# Editing a minibinder against Barstar

The target is Barstar (Barnase inhibitor) from Pseudonocardiaceae.

Target sequence: MPADDQVDAVVDEVKARGAFPHVLDGSQVRDKVGALEAISAALSFPDYFGGNLDALYDCLRDLSWLQAGEHVLIWVGAEGLRAADPKAFSAIEGTLRDACEAANVARPLSVVFTD

Starting binder: GLSPSEVNDRVFAQAKELLRRAVAAGDAEAFRRELEALLDREMPEPRVAKEREQTRKHMLHLLAKAQQ

Structure prediction before any mutation:
């Protein structure tokens, strides 16, 4: 399945269940700092975002600046970061997973990785 | 040595602990004072100025939220 079609299918599925898709273009993400900036942009983090993994976790559990309802982070091209900086990828994936498990009821968060 | 990102990770965790203690004691001014001392001690260099400001902003937001 071509990468653009895969992303479109995921976005369509997310919308079909009444959730809000957030596409992260991972094509230029090569390290932890770049990944944190890309996540913050995709989820519209406030200006106070601390720019580290603890700060990421806090924001992912909050999401009060977004509409109530389920939010889905769709990380396109995540293999780029995994290949360039596997330690950073592992740490960020763990933080995302932990936040999804702890996210509040009003704004559940899920993450999808695509090609 | 630690990268700017690694310094930020460590200092942010220390700042969160300071916040937890200050909230428990009901002493927001002590927190502000202790936060600045931490940032001055651990993030004095220009190369981490962005990370220092991000930490300050995030912690002051968390303090404000805790006072609500």
């Amino acid at each position: 399945m071509p990468a653009d079609d895969q992303v479109d299918a995921v976005v369509d599925e997310v919308k079909a269940r009444g959730a809000f898709p957030h596409v992260l273009d991972g094509s230029q993400v090569r390290d932890k700092v770049g990944a944190l900036e890309a996540i913050s942009a995709a989820l519209s983090f406030p200006d106070y975002f601390g720019g580290n993994l603890d700060a990421l976790y806090d924001c992912l559990r909050d999401l009060s600046w977004l509409q109530a309802g389920e939010h889905v982070l769709i990380w396109v091209g995540a293999e780029g970061l995994r290949a360039a900086d596997p330690k950073a990828f592992s740490a960020i994936e763990g933080t995302l997973r932990d936040a999804c498990e702890a996210a509040n009821v009003a704004r559940p968060l899920s993450v999808v990785f695509t090609d | 040595g630690l990268s700017p990102s690694e310094v930020n990770d460590r200092v942010f965790a220390q700042a969160k602990e300071l916040l937890r203690r200050a909230v428990a004691a009901g002493d927001a001014e002590a927190f502000r004072r202790e936060l600045e001392a931490l940032l001055d001690r651990e993030m004095p260099e220009p190369r981490v100025a962005k990370e220092r400001e991000q930490t300050r902003k995030h912690m002051l937001h968390l303090l404000a939220k805790a006072q609500q």

All structures and outcomes here are computed predictions, and none has been confirmed by experiment.

## The binder's first and third helices

Trial 1. What happens when the starting design receives N8T/L62P?

Prediction: Predicted binding is greatly reduced. Binder Asn8, in helix 1, hydrogen-bonds to target Asn52 and the backbone of Gly50, while binder Leu62, in helix 3, only grazes target Asp58. The variant cannot be placed reliably on Barstar. Threonine may be too short for those bonds, and proline may kink its helix.

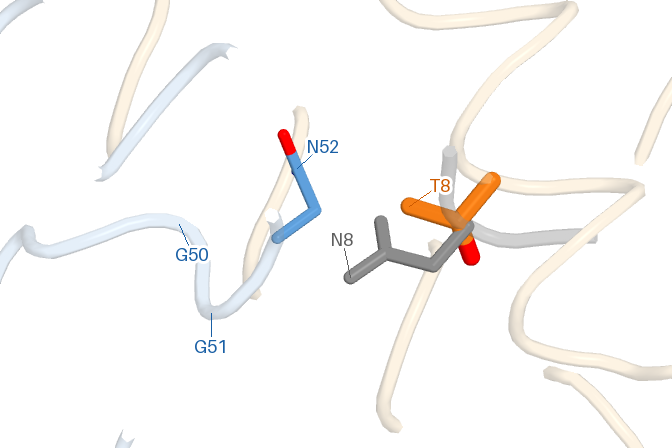
N8T near target Gly50, Gly51 and Asn52, with the old side chain gray, the new one orange and target residues blue. These views use one predicted model apiece and draw its polar contacts as dashes; the text follows the consensus of the predictions, so the two can differ.

Trial 2. How does the starting design fare with D9K/K16Y, both in helix 1?

Prediction: The pair is predicted to be very damaging. Binder Asp9 and Lys16 form salt bridges with target Lys32 and Asp58, respectively. The variant has no dependable binding mode, plausibly because one edit brings two positive charges together and the other removes a favorable charge.

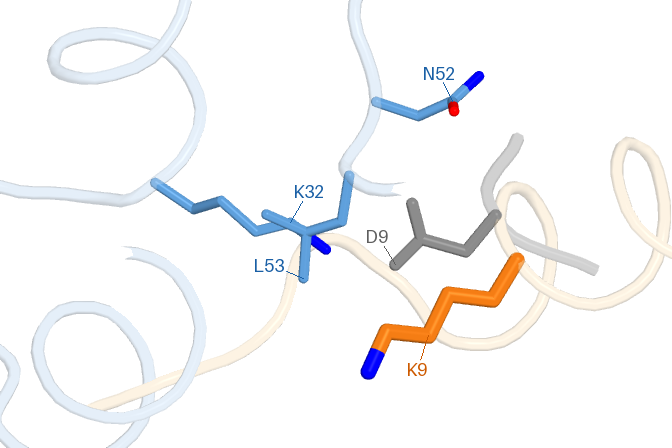
D9K laid onto the earlier design's pose, beside target Lys32, Asn52 and Leu53.

Trial 3. What does N8Q/A13K/Q54L do to the starting design?

Prediction: It brings a large predicted gain, and all three edits enter the running best. Binder Gln8 keeps the bond to the target's Gly50 backbone and now rests against Asn52. Where binder Ala13 hardly reached target Asp54, Lys13 forms a salt bridge. Binder Leu54 covers target Gly50 as glutamine did, but with a nonpolar surface.

Nearby, binder His58 gains a hydrogen bond to target Asp58 and stops packing against Tyr48. The added charge pair and the easier burial of leucine are both plausible contributors, though no edit is tested alone.

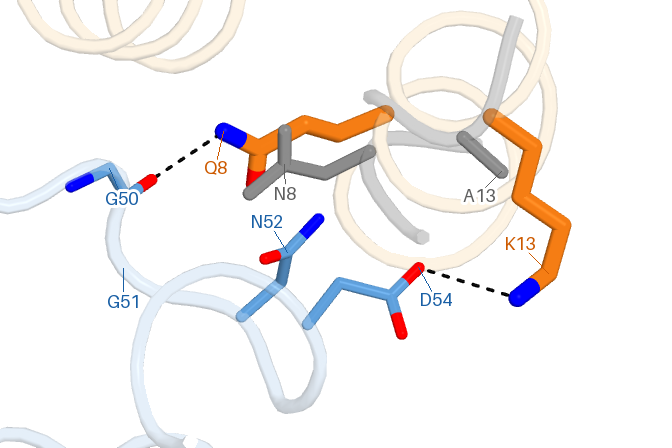
N8Q and A13K with target Gly50, Gly51, Asn52 and Asp54.

## Around target Asn52, Asp54 and Asp58

Trial 4. How does the running best respond to two smaller side chains, F12V/L62A?

Prediction: The result is a large predicted loss. Binder Phe12, in helix 1, lies across target Asn52, Asp54 and Ala55, whereas valine misses Ala55. Binder Ala62 has no lasting contact. The binder also loses its Lys13 salt bridge and the His58 bonds to the backbone of target Tyr48 and Gly50, suggesting that the ring helps seat both helices.

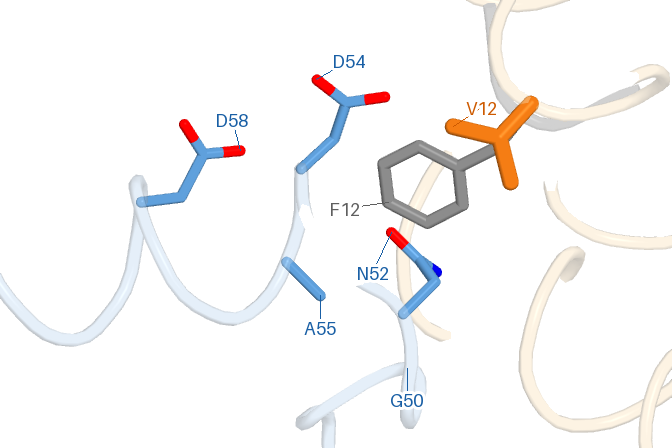
F12V facing target Asn52, Asp54 and Ala55.

Trial 5. What follows from F12R/K57I/H61L?

Prediction: These edits are expected to hurt badly. In the running best, binder Lys57 and His61 lie against target Tyr48, and His61 also hydrogen-bonds to it. No trustworthy complex emerges for the variant. Leucine cannot make that bond, and arginine replaces the Phe12 ring with a flexible, charged chain, so two patches may suffer at once.

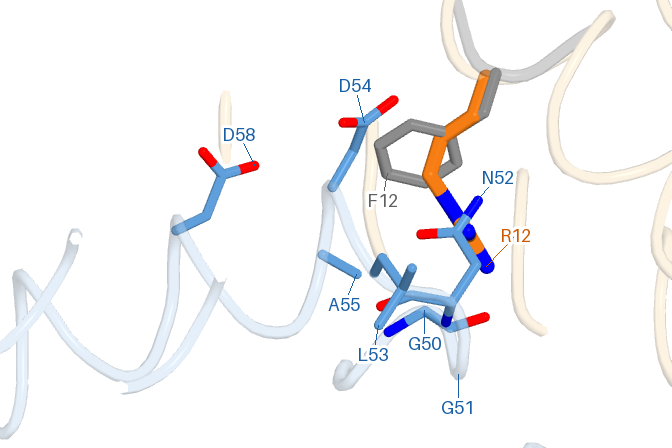
F12R laid onto the earlier design's pose, near target Asn52, Asp54 and Ala55.

Trial 6. What is the effect of K16R/P44G/L54Q?

Prediction: Predicted binding is sharply reduced. Binder Arg16 pairs with target Asp54 as well as Asp58, and loop position 44 stays out of contact. Binder residue 54, now glutamine again, shifts from target Gly50 to Tyr48. Although some contacts appear, binder Gln8 and His58 lose their bonds to the backbone of target Gly50 and Tyr48, respectively. An extra salt bridge does not guarantee a better design.

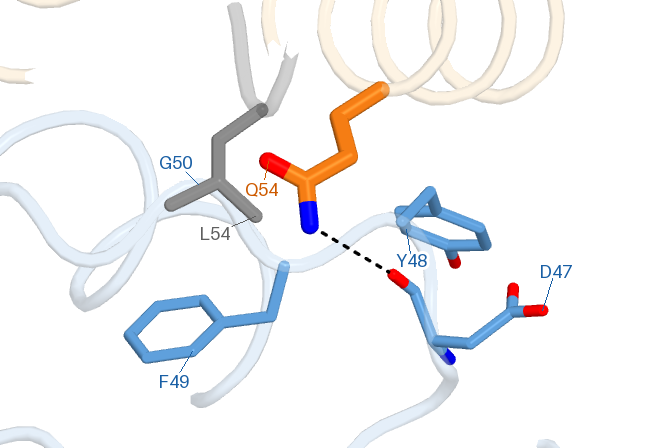
L54Q beside target Asp47, Tyr48, Phe49 and Gly50.

Trial 7. What if two helix 1 lysines become neutral, through K13Y/K16N?

Prediction: The change is predicted to be damaging. Both salt bridges, to target Asp54 and Asp58, disappear. Binder Tyr13 finds no stable partner, and Asn16 only brushes target Asp54. This acidic stretch of the target seems to prefer long, positively charged side chains.

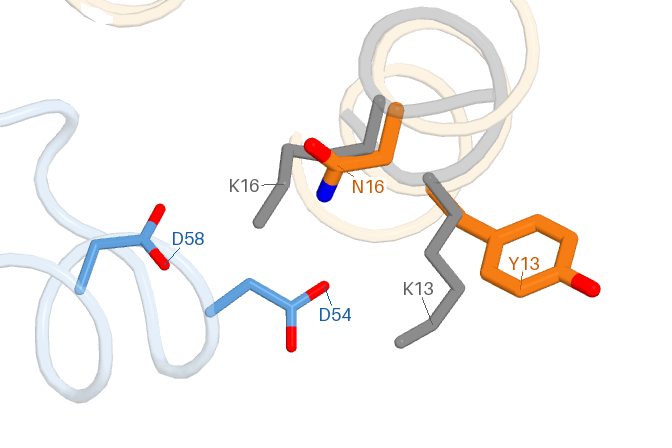
K13Y and K16N opposite target Asp54 and Asp58.

Trial 8. How do two threonines, Q8T/F12T, perform?

Prediction: They give a large predicted loss. With no reliable placement of the variant, its contacts are unknown. Threonine is short and branches close to the backbone, so it probably matches neither the reach of binder Gln8 toward target Gly50 nor the broad surface of binder Phe12.

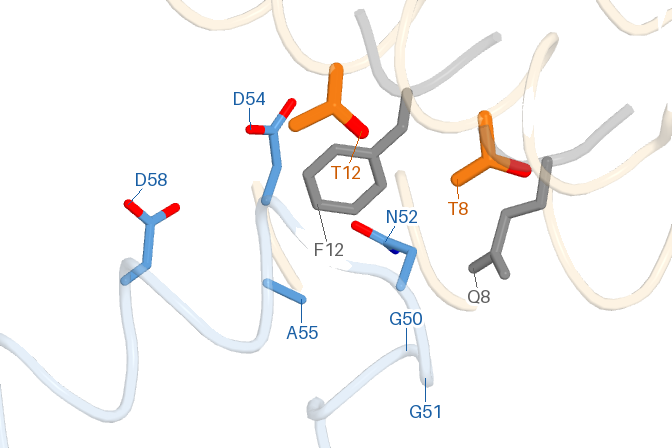
Q8T and F12T near target Gly50, Asn52, Asp54 and Ala55.

Trial 9. What does K16R/L54Q do when binder Pro44 is left in place?

Prediction: Predicted binding is again greatly reduced, so the loss does not require the loop edit. Binder Arg16 keeps the bridge to target Asp58, and binder Gln54 still meets target Gly50. Helix 3 picks up some packing, but binder Gln8 and His58 stop resting on target Asn52 and Gly50, respectively. These mixed changes do not reveal which edit is responsible.

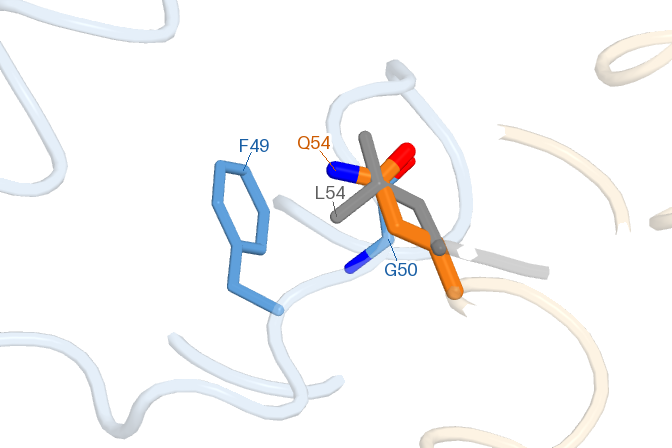
L54Q next to target Phe49 and Gly50.

## The binder's histidines and target Tyr48

Trial 10. Where does D9N/H61E/K65H lead?

Prediction: The combination is expected to hurt severely. It alters the binder's partners for target Lys32, Tyr48 and Asp62, in that order, and leaves the binding mode uncertain. Two salt bridges are probably weakened or lost, and glutamate brings negative charge toward an already acidic surface.

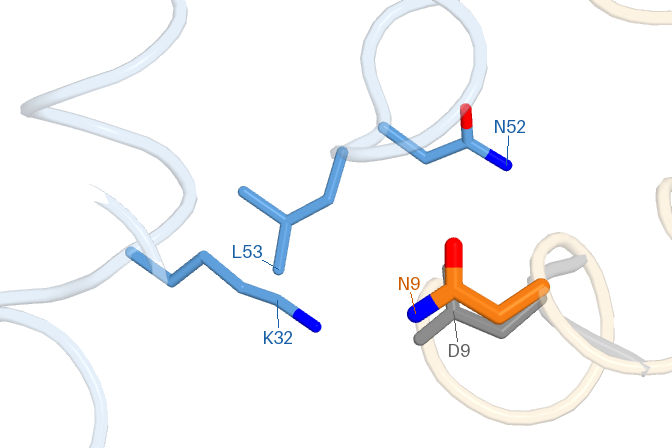
D9N laid onto the earlier design's pose, with target Lys32, Asn52 and Leu53.

Trial 11. What happens when two rings give way to aliphatic side chains in F12L/H61I?

Prediction: A large predicted loss follows. Binder Leu12 touches target Asp54 and Ala55 but misses Asn52, and binder Ile61 meets target Tyr48 without the hydrogen bond. Binder Ser5 gains bonds to the target loop from Gly50 to Asn52, while binder Gln8 loses its hold there and Asp9 loses its salt bridge. Nonpolar bulk alone appears insufficient to replace this pair.

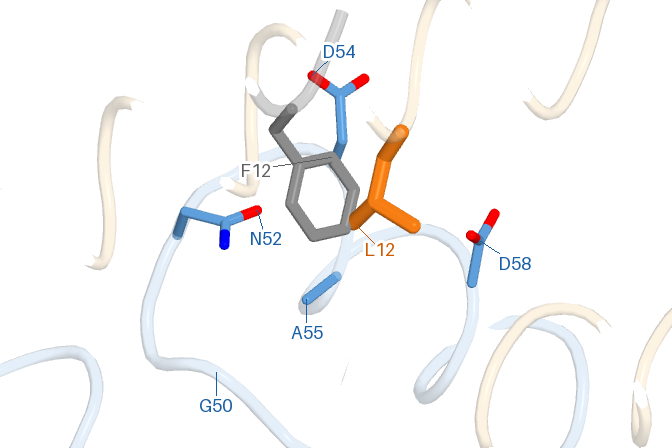
F12L against target Asn52, Asp54 and Ala55.

Trial 12. How does A24E/L54S/H58W compare with the running best?

Prediction: It is predicted to be highly damaging. Binder Ala24 has no regular target partner, but binder His58 bonds to the target's Tyr48 and Gly50 backbone and to Asp58, while nestling against Gly50 and Ala55. The variant settles into no convincing complex. Tryptophan may be too large for this site, and serine may cover target Gly50 less well than leucine.

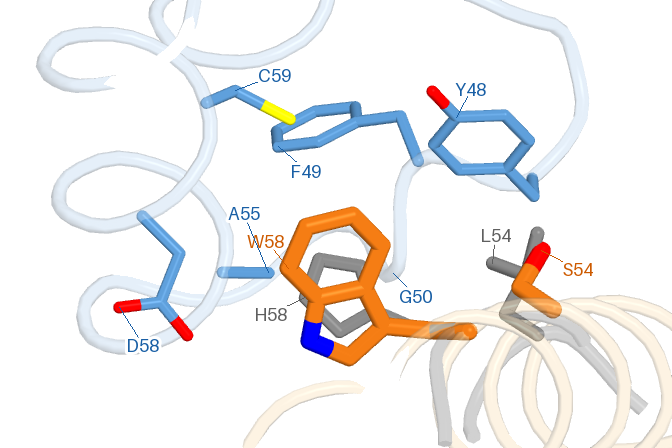
L54S and H58W among target Tyr48, Gly50, Ala55 and Asp58.

## The rim of the interface and the binder's body

Trial 13. What comes of M59L/L62G in helix 3?

Prediction: Predicted binding is improved, and both edits join the running best. Binder residue 59 makes no persistent target contact before or after, and Gly62 gives up leucine's faint touch on target Asp58. The contacts do not explain the gain.

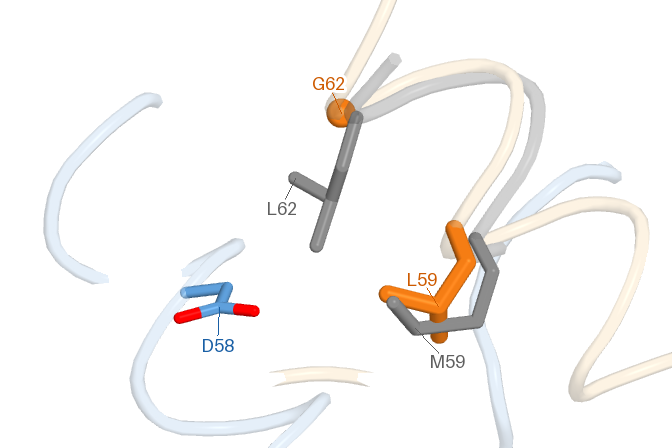
M59L and L62G with target Asp58.

Trial 14. What about V7I/L35F/K50R, one edit in each helix?

Prediction: The set is predicted to be advantageous and is carried forward. None of these positions holds the target steadily on either side of the edit; the starting salt bridge from binder Lys50 to target Glu37 is already gone. Binder Asp9 gains a hydrogen bond to target Asn52, perhaps through a subtle change in how the binder's helices pack.

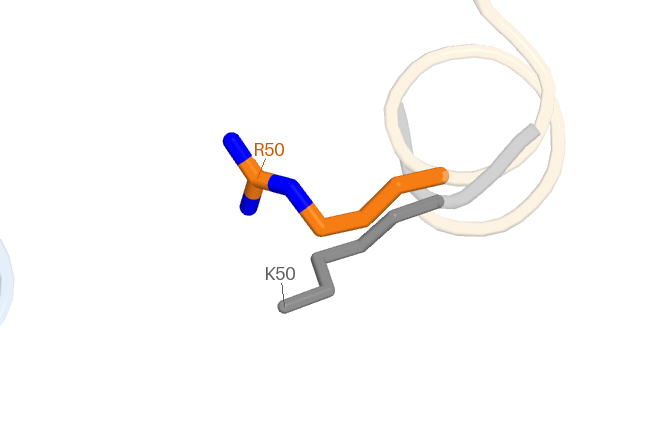
K50R, with no target residue close enough to be drawn.

## Facing the target's Gly50 loop and adjoining helix

Trial 15. How does this running best take F12V/K13L/H61F?

Prediction: Predicted binding is strongly reduced. Binder Val12 retains only target Asp54 from the ring's partners, and binder Leu13 loses the salt bridge. Binder Phe61 lies against target Tyr48 but lacks histidine's hydrogen bond, and binder His58 lets go of target Gly50. New contacts, including a bridge from binder Glu6 to target Lys87, do not compensate.

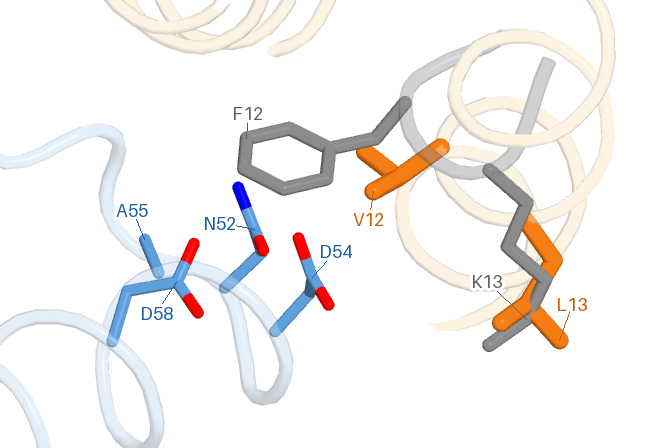
F12V and K13L near target Asn52, Asp54, Ala55 and Asp58.

Trial 16. What results from D9E/F12R/L54K?

Prediction: The edits are expected to hurt greatly. Beforehand, binder Asp9 bonds to target Asn52, while binder Phe12 and Leu54 supply nonpolar packing. Afterward, the binder cannot be positioned with confidence. Burying charge at the two packing sites may be costly, and the longer glutamate may misalign the hydrogen bond.

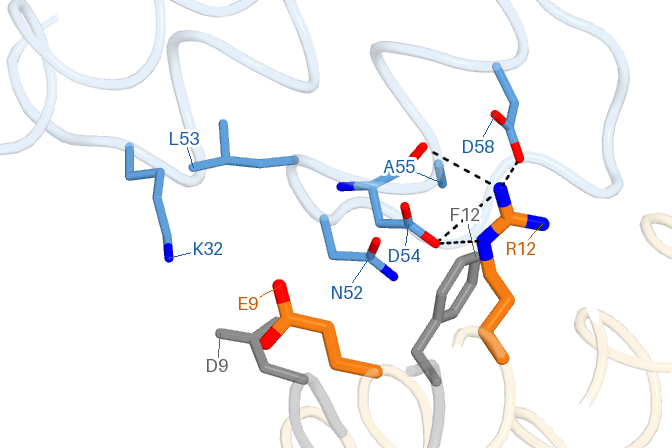
D9E and F12R with target Lys32, Asn52, Asp54 and Ala55.

Trial 17. What does A30M/F35L/L54K change?

Prediction: It produces a predicted loss. Binder positions 30 and 35, in helix 2, remain without steady target contacts. Binder Lys54 lies on target Gly50 as leucine did, but the bond from binder Asp9 to target Asn52 vanishes. That bond arrived with Phe35 and leaves with it, which hints at indirect support, though other edits accompany both changes.

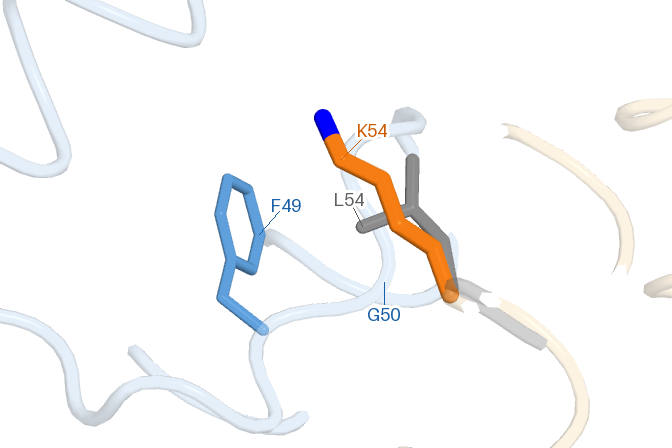
L54K beside target Phe49 and Gly50.

## The whole interface

The best design overall comes from trial 14. It carries V7I/N8Q/A13K/L35F/K50R/Q54L/M59L/L62G, its interface is modelled with confidence, and its predicted binding is greatly improved over the start.

Final binder: GLSPSEIQDRVFKQAKELLRRAVAAGDAEAFRREFEALLDREMPEPRVARERELTRKHLLHGLAKAQQ

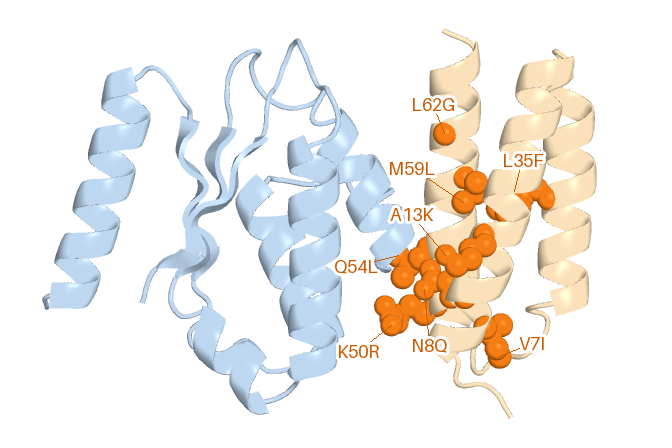
The final complex, with the target pale blue, the binder pale orange and side chains that differ from the start as orange spheres.

On binder helix 1, the predictions favor a broad aromatic ring at position 12, spanning target Asn52, Asp54 and Ala55. Beside it, polar Gln8 and Asp9 bond to the target's Gly50 backbone and Asn52. On helix 3, they favor nonpolar Leu54 over target Gly50, and histidines at 58 and 61 that both pack and hydrogen-bond around target Tyr48 and Gly50, with binder Lys57 also lying against Tyr48. Binder lysines at 13, 16 and 65 complement target Asp54, Asp58 and Asp62.

Because every trial combines edits, these preferences are inferences. The predictions disfavor designs that shrink or charge binder Phe12, replace either interface histidine, put a polar residue back at 54, neutralize the lysines facing the target's aspartates, or place proline within helix 3. They favor keeping the bonds to the target's loop backbone intact, since new contacts elsewhere repeatedly fail to make up for losing them.